Designing a minibinder for an M12B peptidase domain

How does a small protein hold on to a surface where greasy side chains alternate with exposed backbone? It must cover the former while replacing the hydrogen bonds that the latter makes with water. Our target, a Peptidase M12B domain-containing protein from Clupeocephala, poses this problem to a 68-residue binder.

Target sequence: NLDSVLIITTLLATIHMLKYIYLFKSLAVSLSQFYRPLNVRVALLGLEIWSDQDKIKVDKNPTETLNRFLDWRTRELLPRLRHDNAQLIMGESFDGTTVGMASQSSMCSKDRSGGVNVDHLVSVLGVASTVAHELGHNLGMSHDTADRHCQCQNEPRLGGCIMEPSTGFMPGQLFSSCSERDLSLSLLHGGGMCLFNVPQPESLLGGPRCGNLYVEKGEECDCGLLDVRKRLFEKSDCDNFIIG

Starting binder: MEDELWDLLTNEEKQARLKKIKKDAKEKGFPEVERLAEQAIEAKDDPEKQKALFKELQRAMFAILKHV

This is the structural model for those sequences.
């Protein structure tokens, strides 16, 4: 099962720490529920928040943003935190209506296991569906195009299924028969070997960190959960975290 | 699954969020989304109306969003 997905978010003016914690918890629940019918257990390892400046240049071109994110992941993140996959959630929009992009069939790779996702600010469920979609691409799923005759238990105009090219009126929350088949074939051909490992107890139970969850109200951040302390608290921002 | 984040936001956070949505919609040329965001901004003193407008805004945005 997929047990080491790391969520990375960019800091934009509309985001407060409490909302990041809510987003993280909501993603953990939603992704687990979306992937359960496929027998894939998704566990979110943690949340890294880029609080004072982004670690990559976010571009309106999704391909460039994805490449920069994956390069940063390989150079900077993977050496300090073992994980199978990383997803960027950003508040900046891509050109047009694109809300996500991921490298196809790249789950577990050192250089391409990840995706980029836009937080359009109107629905956490929508962000979760996009993340599930990009994880699906990483796992080898392709879009549910009309010529594939995918069976989806939700009507297309009500959001359809997660791997559809567009979201419709509601975000997709189900995987289609095409997604199930794509995943099965990918796993049979040796894709996603890391899915058969359980994260080490220390990495799964990691101690308190400023950036992983939240800081207790009224206390100095000890940076136990994420590396938020250095980026926020060089300006004495630790007390801006609220535990809800 | 319901998106409950909206109910956790303060009025100031709601305004900031709606203003960003409006700005992005204007930049991208989505006038229906821009219009709904503006109407929701103007409804700040009527929470029931604002929430209803936000739900219309959600539907309008999902109708145009894509994955790649």
């Amino acid at each position: 099962n997929l047990d080491s997905v790391l969520i990375i978010t960019t800091l934009l003016a509309t985001i407060h720490m409490l909302k990041y914690i809510y987003l993280f918890k909501s993603l953990a629940v939603s992704l687990s529920q979306f992937y359960r019918p496929l027998n894939v257990r998704v566990a979110l390892l943690g949340l890294e928040i880029w609080s004072d400046q982004d670690k990559i240049k976010v571009d309106k071109n999704p391909t460039e943003t994805l490449n920069r994110f994956l390069d940063w992941r390989t150079r900077e993140l993977l050496p300090r935190l073992r994980h199978d996959n990383a997803q960027l959630i950003m508040g900046e929009s891509f050109d047009g209506t694109t809300v996500g992009m991921a490298s196809q069939s790249s789950m577990c790779s050192k250089d391409r296991s990840g995706g980029v996702n836009v937080d359009h600010l109107v629905s956490v469920l929508g962000v979760a569906s996009t993340v599930a979609h990009e994880l699906g691409h990483n796992l080898g799923m392709s879009h549910d195009t009309a010529d594939r005759h995918c069976q989806c238990q939700n009507e297309p105009r009500l959001g359809g299924c997660i791997m559809e090219p567009s979201t419709g009126f509601m975000p997709g929350q189900l995987f289609s028969s095409c997604s199930e088949r794509d995943l099965s074939l990918s796993l049979l051909h040796g894709g996603g070997m890391c899915l058969f490992n359980v994260p080490q107890p220390e990495s799964l139970l990691g101690g308190p960190r400023c950036g992983n969850l939240y800081v207790e109200k009224g206390e100095e951040c000890d940076c136990g959960l994420l590396d938020v302390r250095k980026r926020l608290f060089e300006k004495s921002d630790c007390d801006n975290f609220i535990i809800g | 699954m319901e998106d409950e984040l909206w109910d956790l936001l303060t009025n100031e956070e709601k305004q900031a969020r709606l203003k960003k949505i409006k700005k992005d919609a204007k930049e991208k040329g989505f006038p229906e989304v821009e219009r709904l965001a503006e109407q929701a901004i103007e409804a700040k003193d009527d929470p029931e109306k604002q929430k209803a407008l936000f739900k219309e805004l959600q539907r309008a945005m999902f109708a145009i969003l894509k994955h790649v």

All structures and binding effects here are a model's computed estimates, not measurements. Each mutant is made from and compared with the baseline, the best design so far. Changes are always in the binder.

Q: Terminal V68 rests against target T98 and M101. Does V68Q favour or disfavour binding?

A: It is predicted to do neither. Glutamine keeps that packing and the backbone hydrogen bond to target G100, and its added bond to T98 brings no evident benefit. We keep valine.

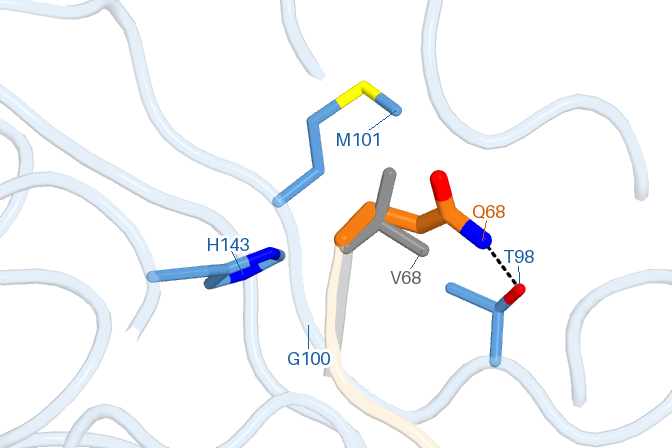
V68Q is shown with target T98, G100 and M101, the old side chain in gray, the new in orange and the target in blue. Throughout, dashed lines are the polar contacts of just the one model drawn; the description keeps to bonds found in a majority of the models.

Q: In the first helix, R17 and K20 touch target L121 and hydrogen-bond to the target backbone at L121 and G91, respectively. Does R17I with K20L improve complementarity?

A: No, predicted binding worsens, and both are dropped. The mutant cannot be placed reliably, but the loss of side chains able to donate hydrogen bonds is a plausible cause.

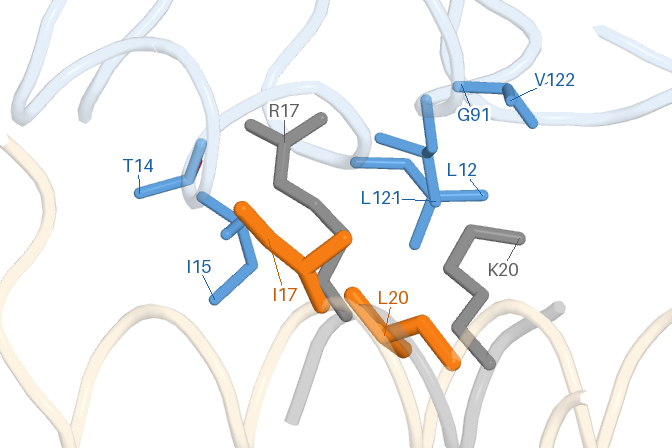
R17I and K20L appear with target G91, L121 and V122.

Q: K28, in the same helix, bonds to the backbone of target F94 and G96, while V68 touches target T98 and M101. Does the binder bind better with K28S and V68I?

A: No, it is predicted to bind far worse, so the baseline stays. No dependable pose emerges. Serine may be too short to replace lysine's bonds, though we cannot separate the two changes.

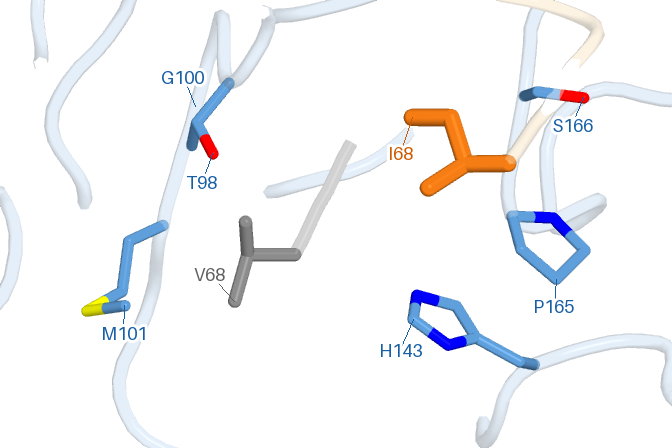
V68I is laid onto the earlier pose beside target T98, G100 and M101.

Q: L8, in the opening loop, leans on target Y22. Would L8V hurt the binder's grip?

A: No, predicted binding holds steady. Valine still reaches Y22, so a smaller hydrophobic group seems sufficient. Leucine stays.

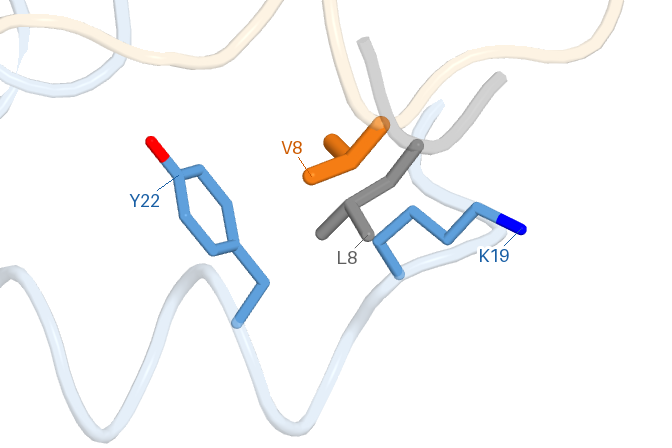
L8V appears with target K19 and Y22.

Q: F62, in the third helix, nestles among target H120, S123, G126, F169 and P171. Does F62K favour or disfavour binding?

A: It strongly disfavours binding in the model and is discarded. The resulting arrangement is uncertain, but a flexible, charged chain probably substitutes poorly for a ring packed among other rings.

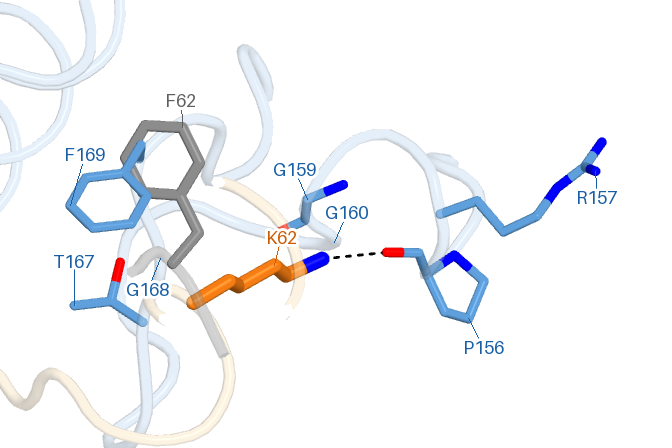
F62K appears with target R157, T167 and F169.

Q: Return to K20, which touches target L121 and bonds to target G91. Does K20P improve complementarity?

A: No, computed binding is essentially unchanged, and lysine stays. Proline keeps the L121 contact without the G91 bond. That bond therefore looks dispensable, casting suspicion on R17I in the earlier pair without proving it responsible.

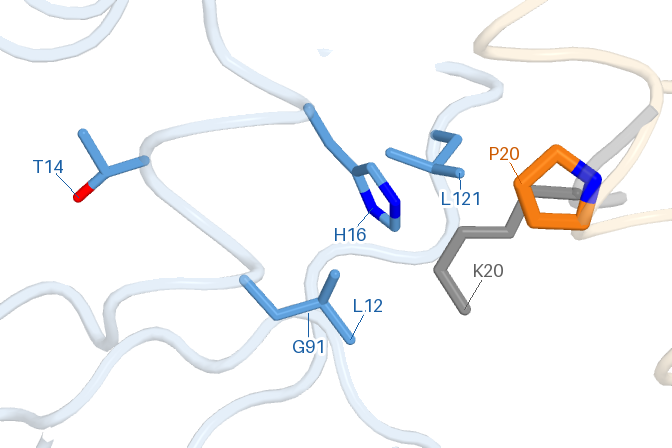
K20P appears with target G91 and L121.

Q: L5, in the opening loop, lies against target K19, Y22 and V124. Does the binder bind better with L5P?

A: No, far worse by prediction, so we keep leucine. Without a trustworthy pose, we can only infer that proline removes useful packing or bends the loop unfavourably.

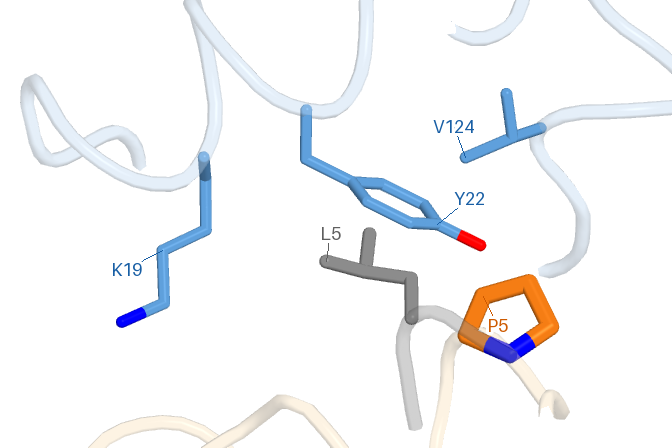
L5P is laid onto the earlier pose beside target K19, Y22 and V124.

Q: Consider V68 again, against target T98 and M101. Would V68K weaken the grip?

A: No, binding is expected to hold steady. Like glutamine, lysine preserves both contacts and the backbone bond to target G100, suggesting some freedom in this side chain. Valine remains.

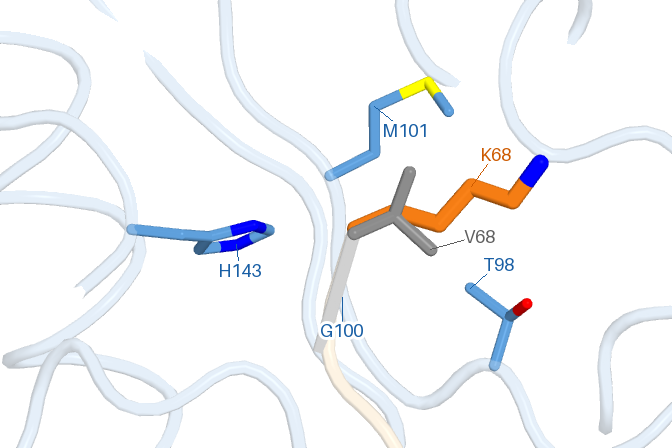
V68K appears with target T98, G100 and M101.

Q: Q58, in the third helix, touches target V122 and bonds to its backbone. Does Q58R favour or disfavour binding?

A: It favours predicted binding and enters the baseline. Arginine keeps the packing but loses the bond, while binder E2 replaces D3 at target S123. These contacts do not clearly explain the gain.

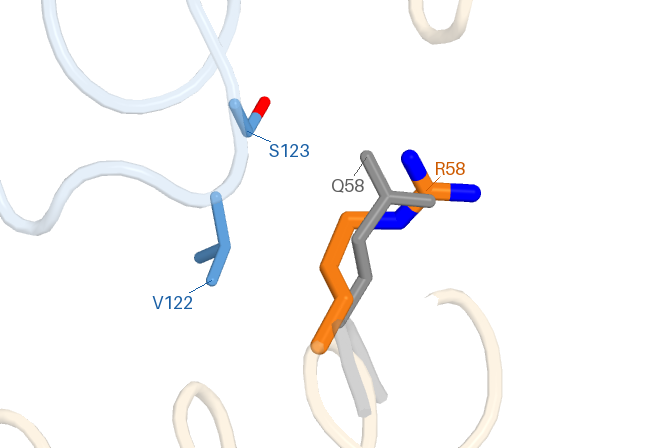
Q58R appears with target V122 and S123.

Q: E2, in the opening loop, now bonds to target S123 and touches target L125. Does E2K improve complementarity?

A: No, modelled binding is about the same, and glutamate stays. Lysine makes no lasting contact, but neighbouring M1 settles against target S30, Q33 and F34, perhaps compensating.

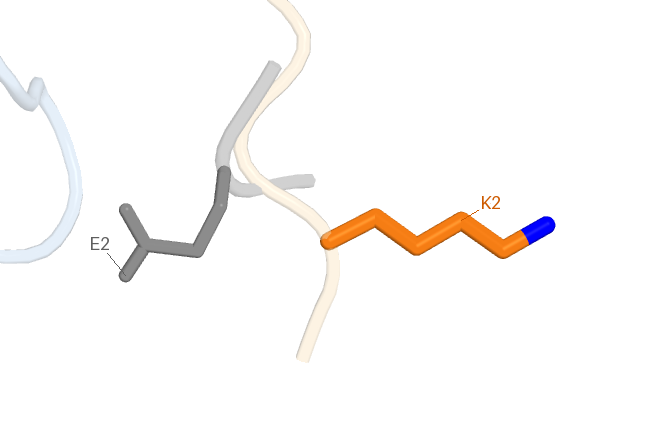
E2K is shown with the old binder laid onto the new pose and no target residue near enough to draw.

Q: L65, in the tail, touches target V99 and H120 and pairs its backbone with target T167. Does the binder bind better with L65M?

A: Yes, predicted binding is better, and we carry it forward. Methionine retains those contacts, and binder K66 gains a hydrogen bond to target S166. An unbranched chain may let the tail settle more comfortably.

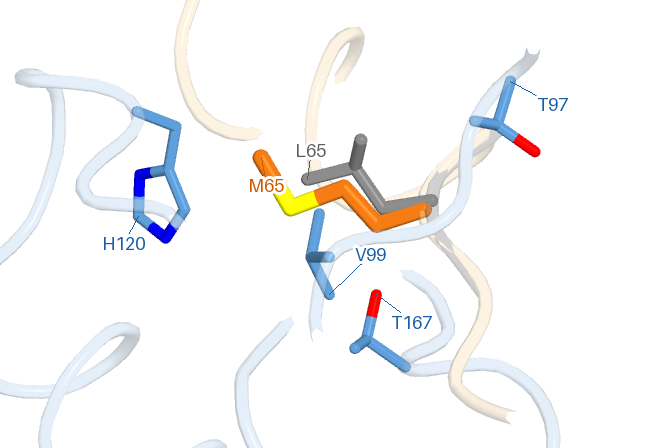
L65M appears with target V99, H120 and T167.

Q: F30, in the loop after the first helix, rests on target T97. Would F30L hurt the grip?

A: No, it is predicted to improve it, and joins the baseline. Leucine still meets T97, while distant binder D3 takes back E2's bonds to target S123 and V124. The smaller side chain may fit more easily, but the cause is unclear.

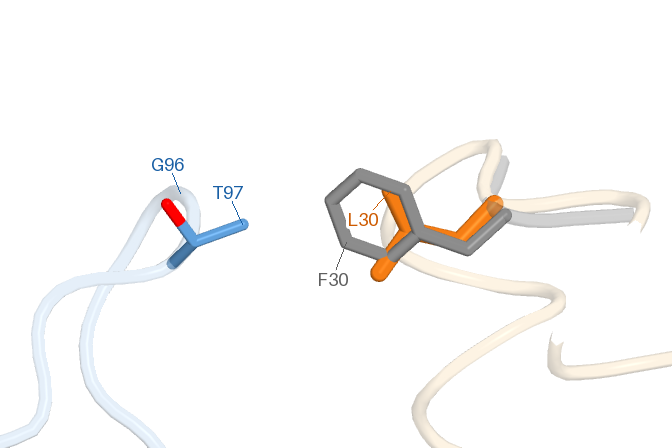
F30L appears with target G96 and T97.

Q: K55, in the third helix, has no stable target contact. H67, in the tail, touches target T130 and H133 and bonds to T130. Does K55L with H67R favour or disfavour binding?

A: The pair favours computed binding, and both are kept. Arginine lies along target V99, H133 and T167 and bonds to the backbone of target I162 and E164, while L55 remains out of contact. Arginine's reach toward backbone carbonyls is an attractive explanation, but neither change is tested alone.

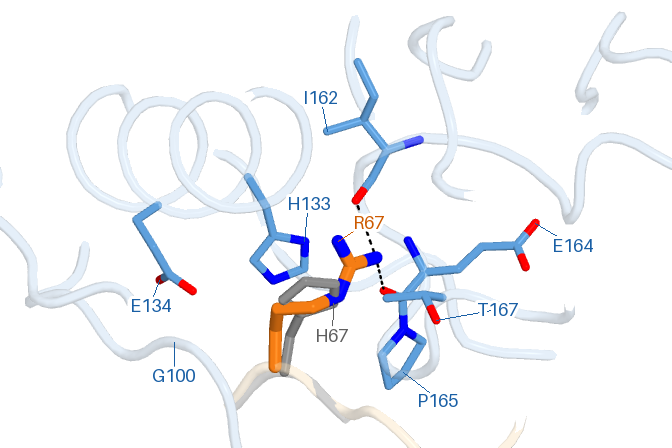
H67R appears with target H133, I162, E164 and T167.

Q: R59, in the third helix, lies against target F169. Does R59K improve complementarity?

A: No, predicted binding is effectively unchanged. Lysine meets the same ring, presumably because either long chain can cover it. Arginine stays.

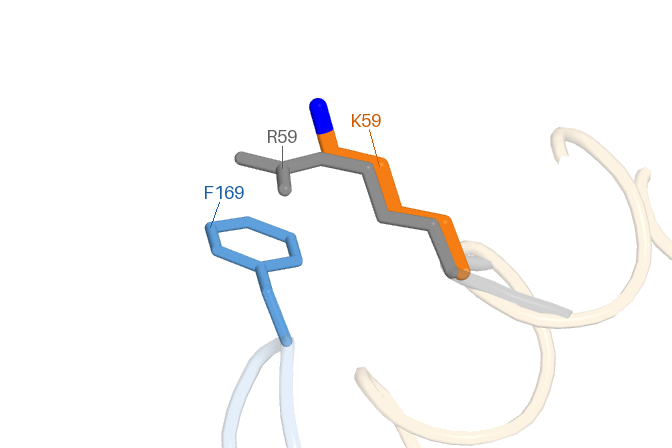
R59K appears with target F169.

Q: R58 touches target V122, and M65 touches target V99 and H120. Does the binder bind better with R58K and M65P?

A: No, modelled binding is far worse, and neither is kept. Lysine still meets V122, but proline loses H120, and binder I64 loses its backbone bond to target T97. Proline may distort the tail, outweighing new salt bridges elsewhere, although R58K could contribute.

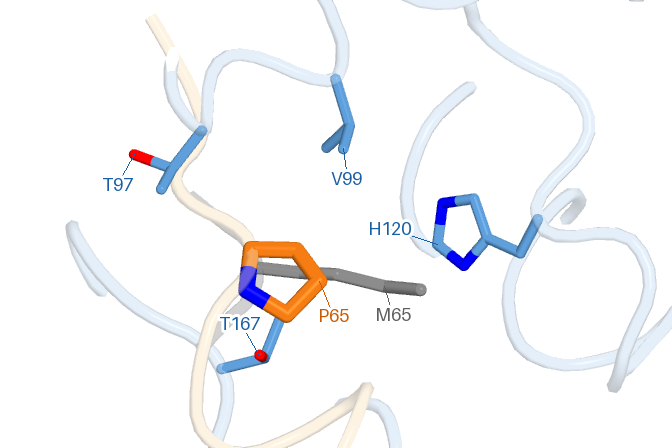
M65P appears with target T97, V99, H120 and T167.

Q: D3 bonds to target S123 and the backbone of target V124 and L125, while M65 sits against target V99 and H120. Would D3W with M65Y hurt the grip?

A: Yes, it is expected to weaken binding, so the baseline stands. Tyrosine preserves methionine's contacts, whereas tryptophan abandons aspartate's bonds for target Y22. Either that loss or tyrosine's bulk could matter, though earlier mutants lose D3's bonds without penalty.

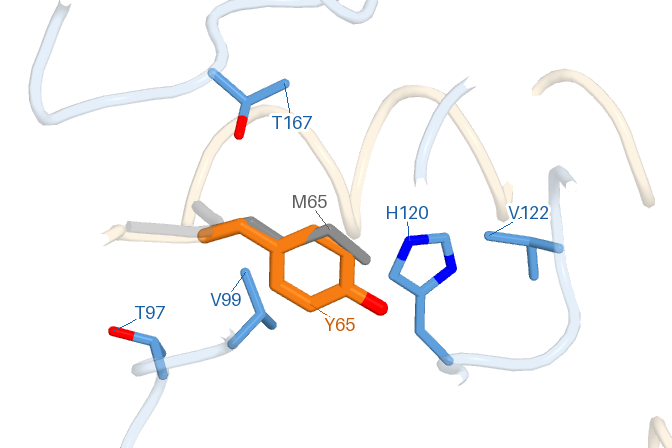
M65Y appears with target V99, H120 and T167.

The best design combines F30L, K55L, Q58R, L65M and H67R, and is predicted to bind far better than the start, with a confidently modelled interface.

Final binder: MEDELWDLLTNEEKQARLKKIKKDAKEKGLPEVERLAEQAIEAKDDPEKQKALFLELRRAMFAIMKRV

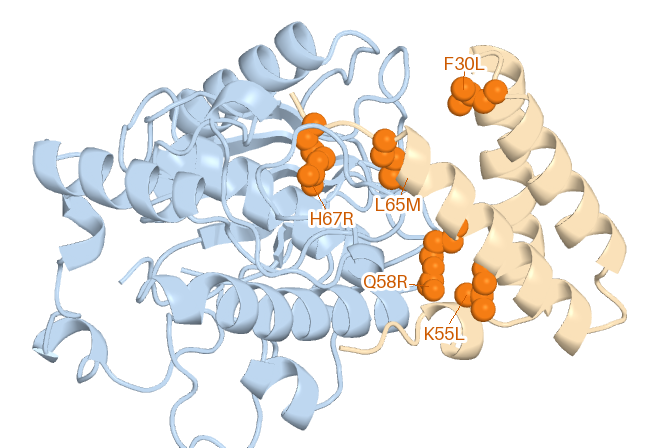
The final complex shows the target in pale blue, the binder in pale orange and the changed side chains as orange spheres.

What, then, does this target want? The predictions favour a tail whose backbone pairs with target T97, V99, G100, P165 and T167, carrying methionine at binder position 65 and arginine at 67, the latter tested only alongside leucine at 55. They also favour phenylalanine at binder position 62, leucine at 5 and 30, and arginine at 58. Less directly, they support long hydrogen-bond donors at 17 and 28 and aspartate at 3, all reaching target backbone.

Binder positions 2, 8, 20, 59 and 68 tolerate the single changes tried. The predictions warn against lysine at 62, proline at 5 and, on paired evidence only, proline or tyrosine at 65.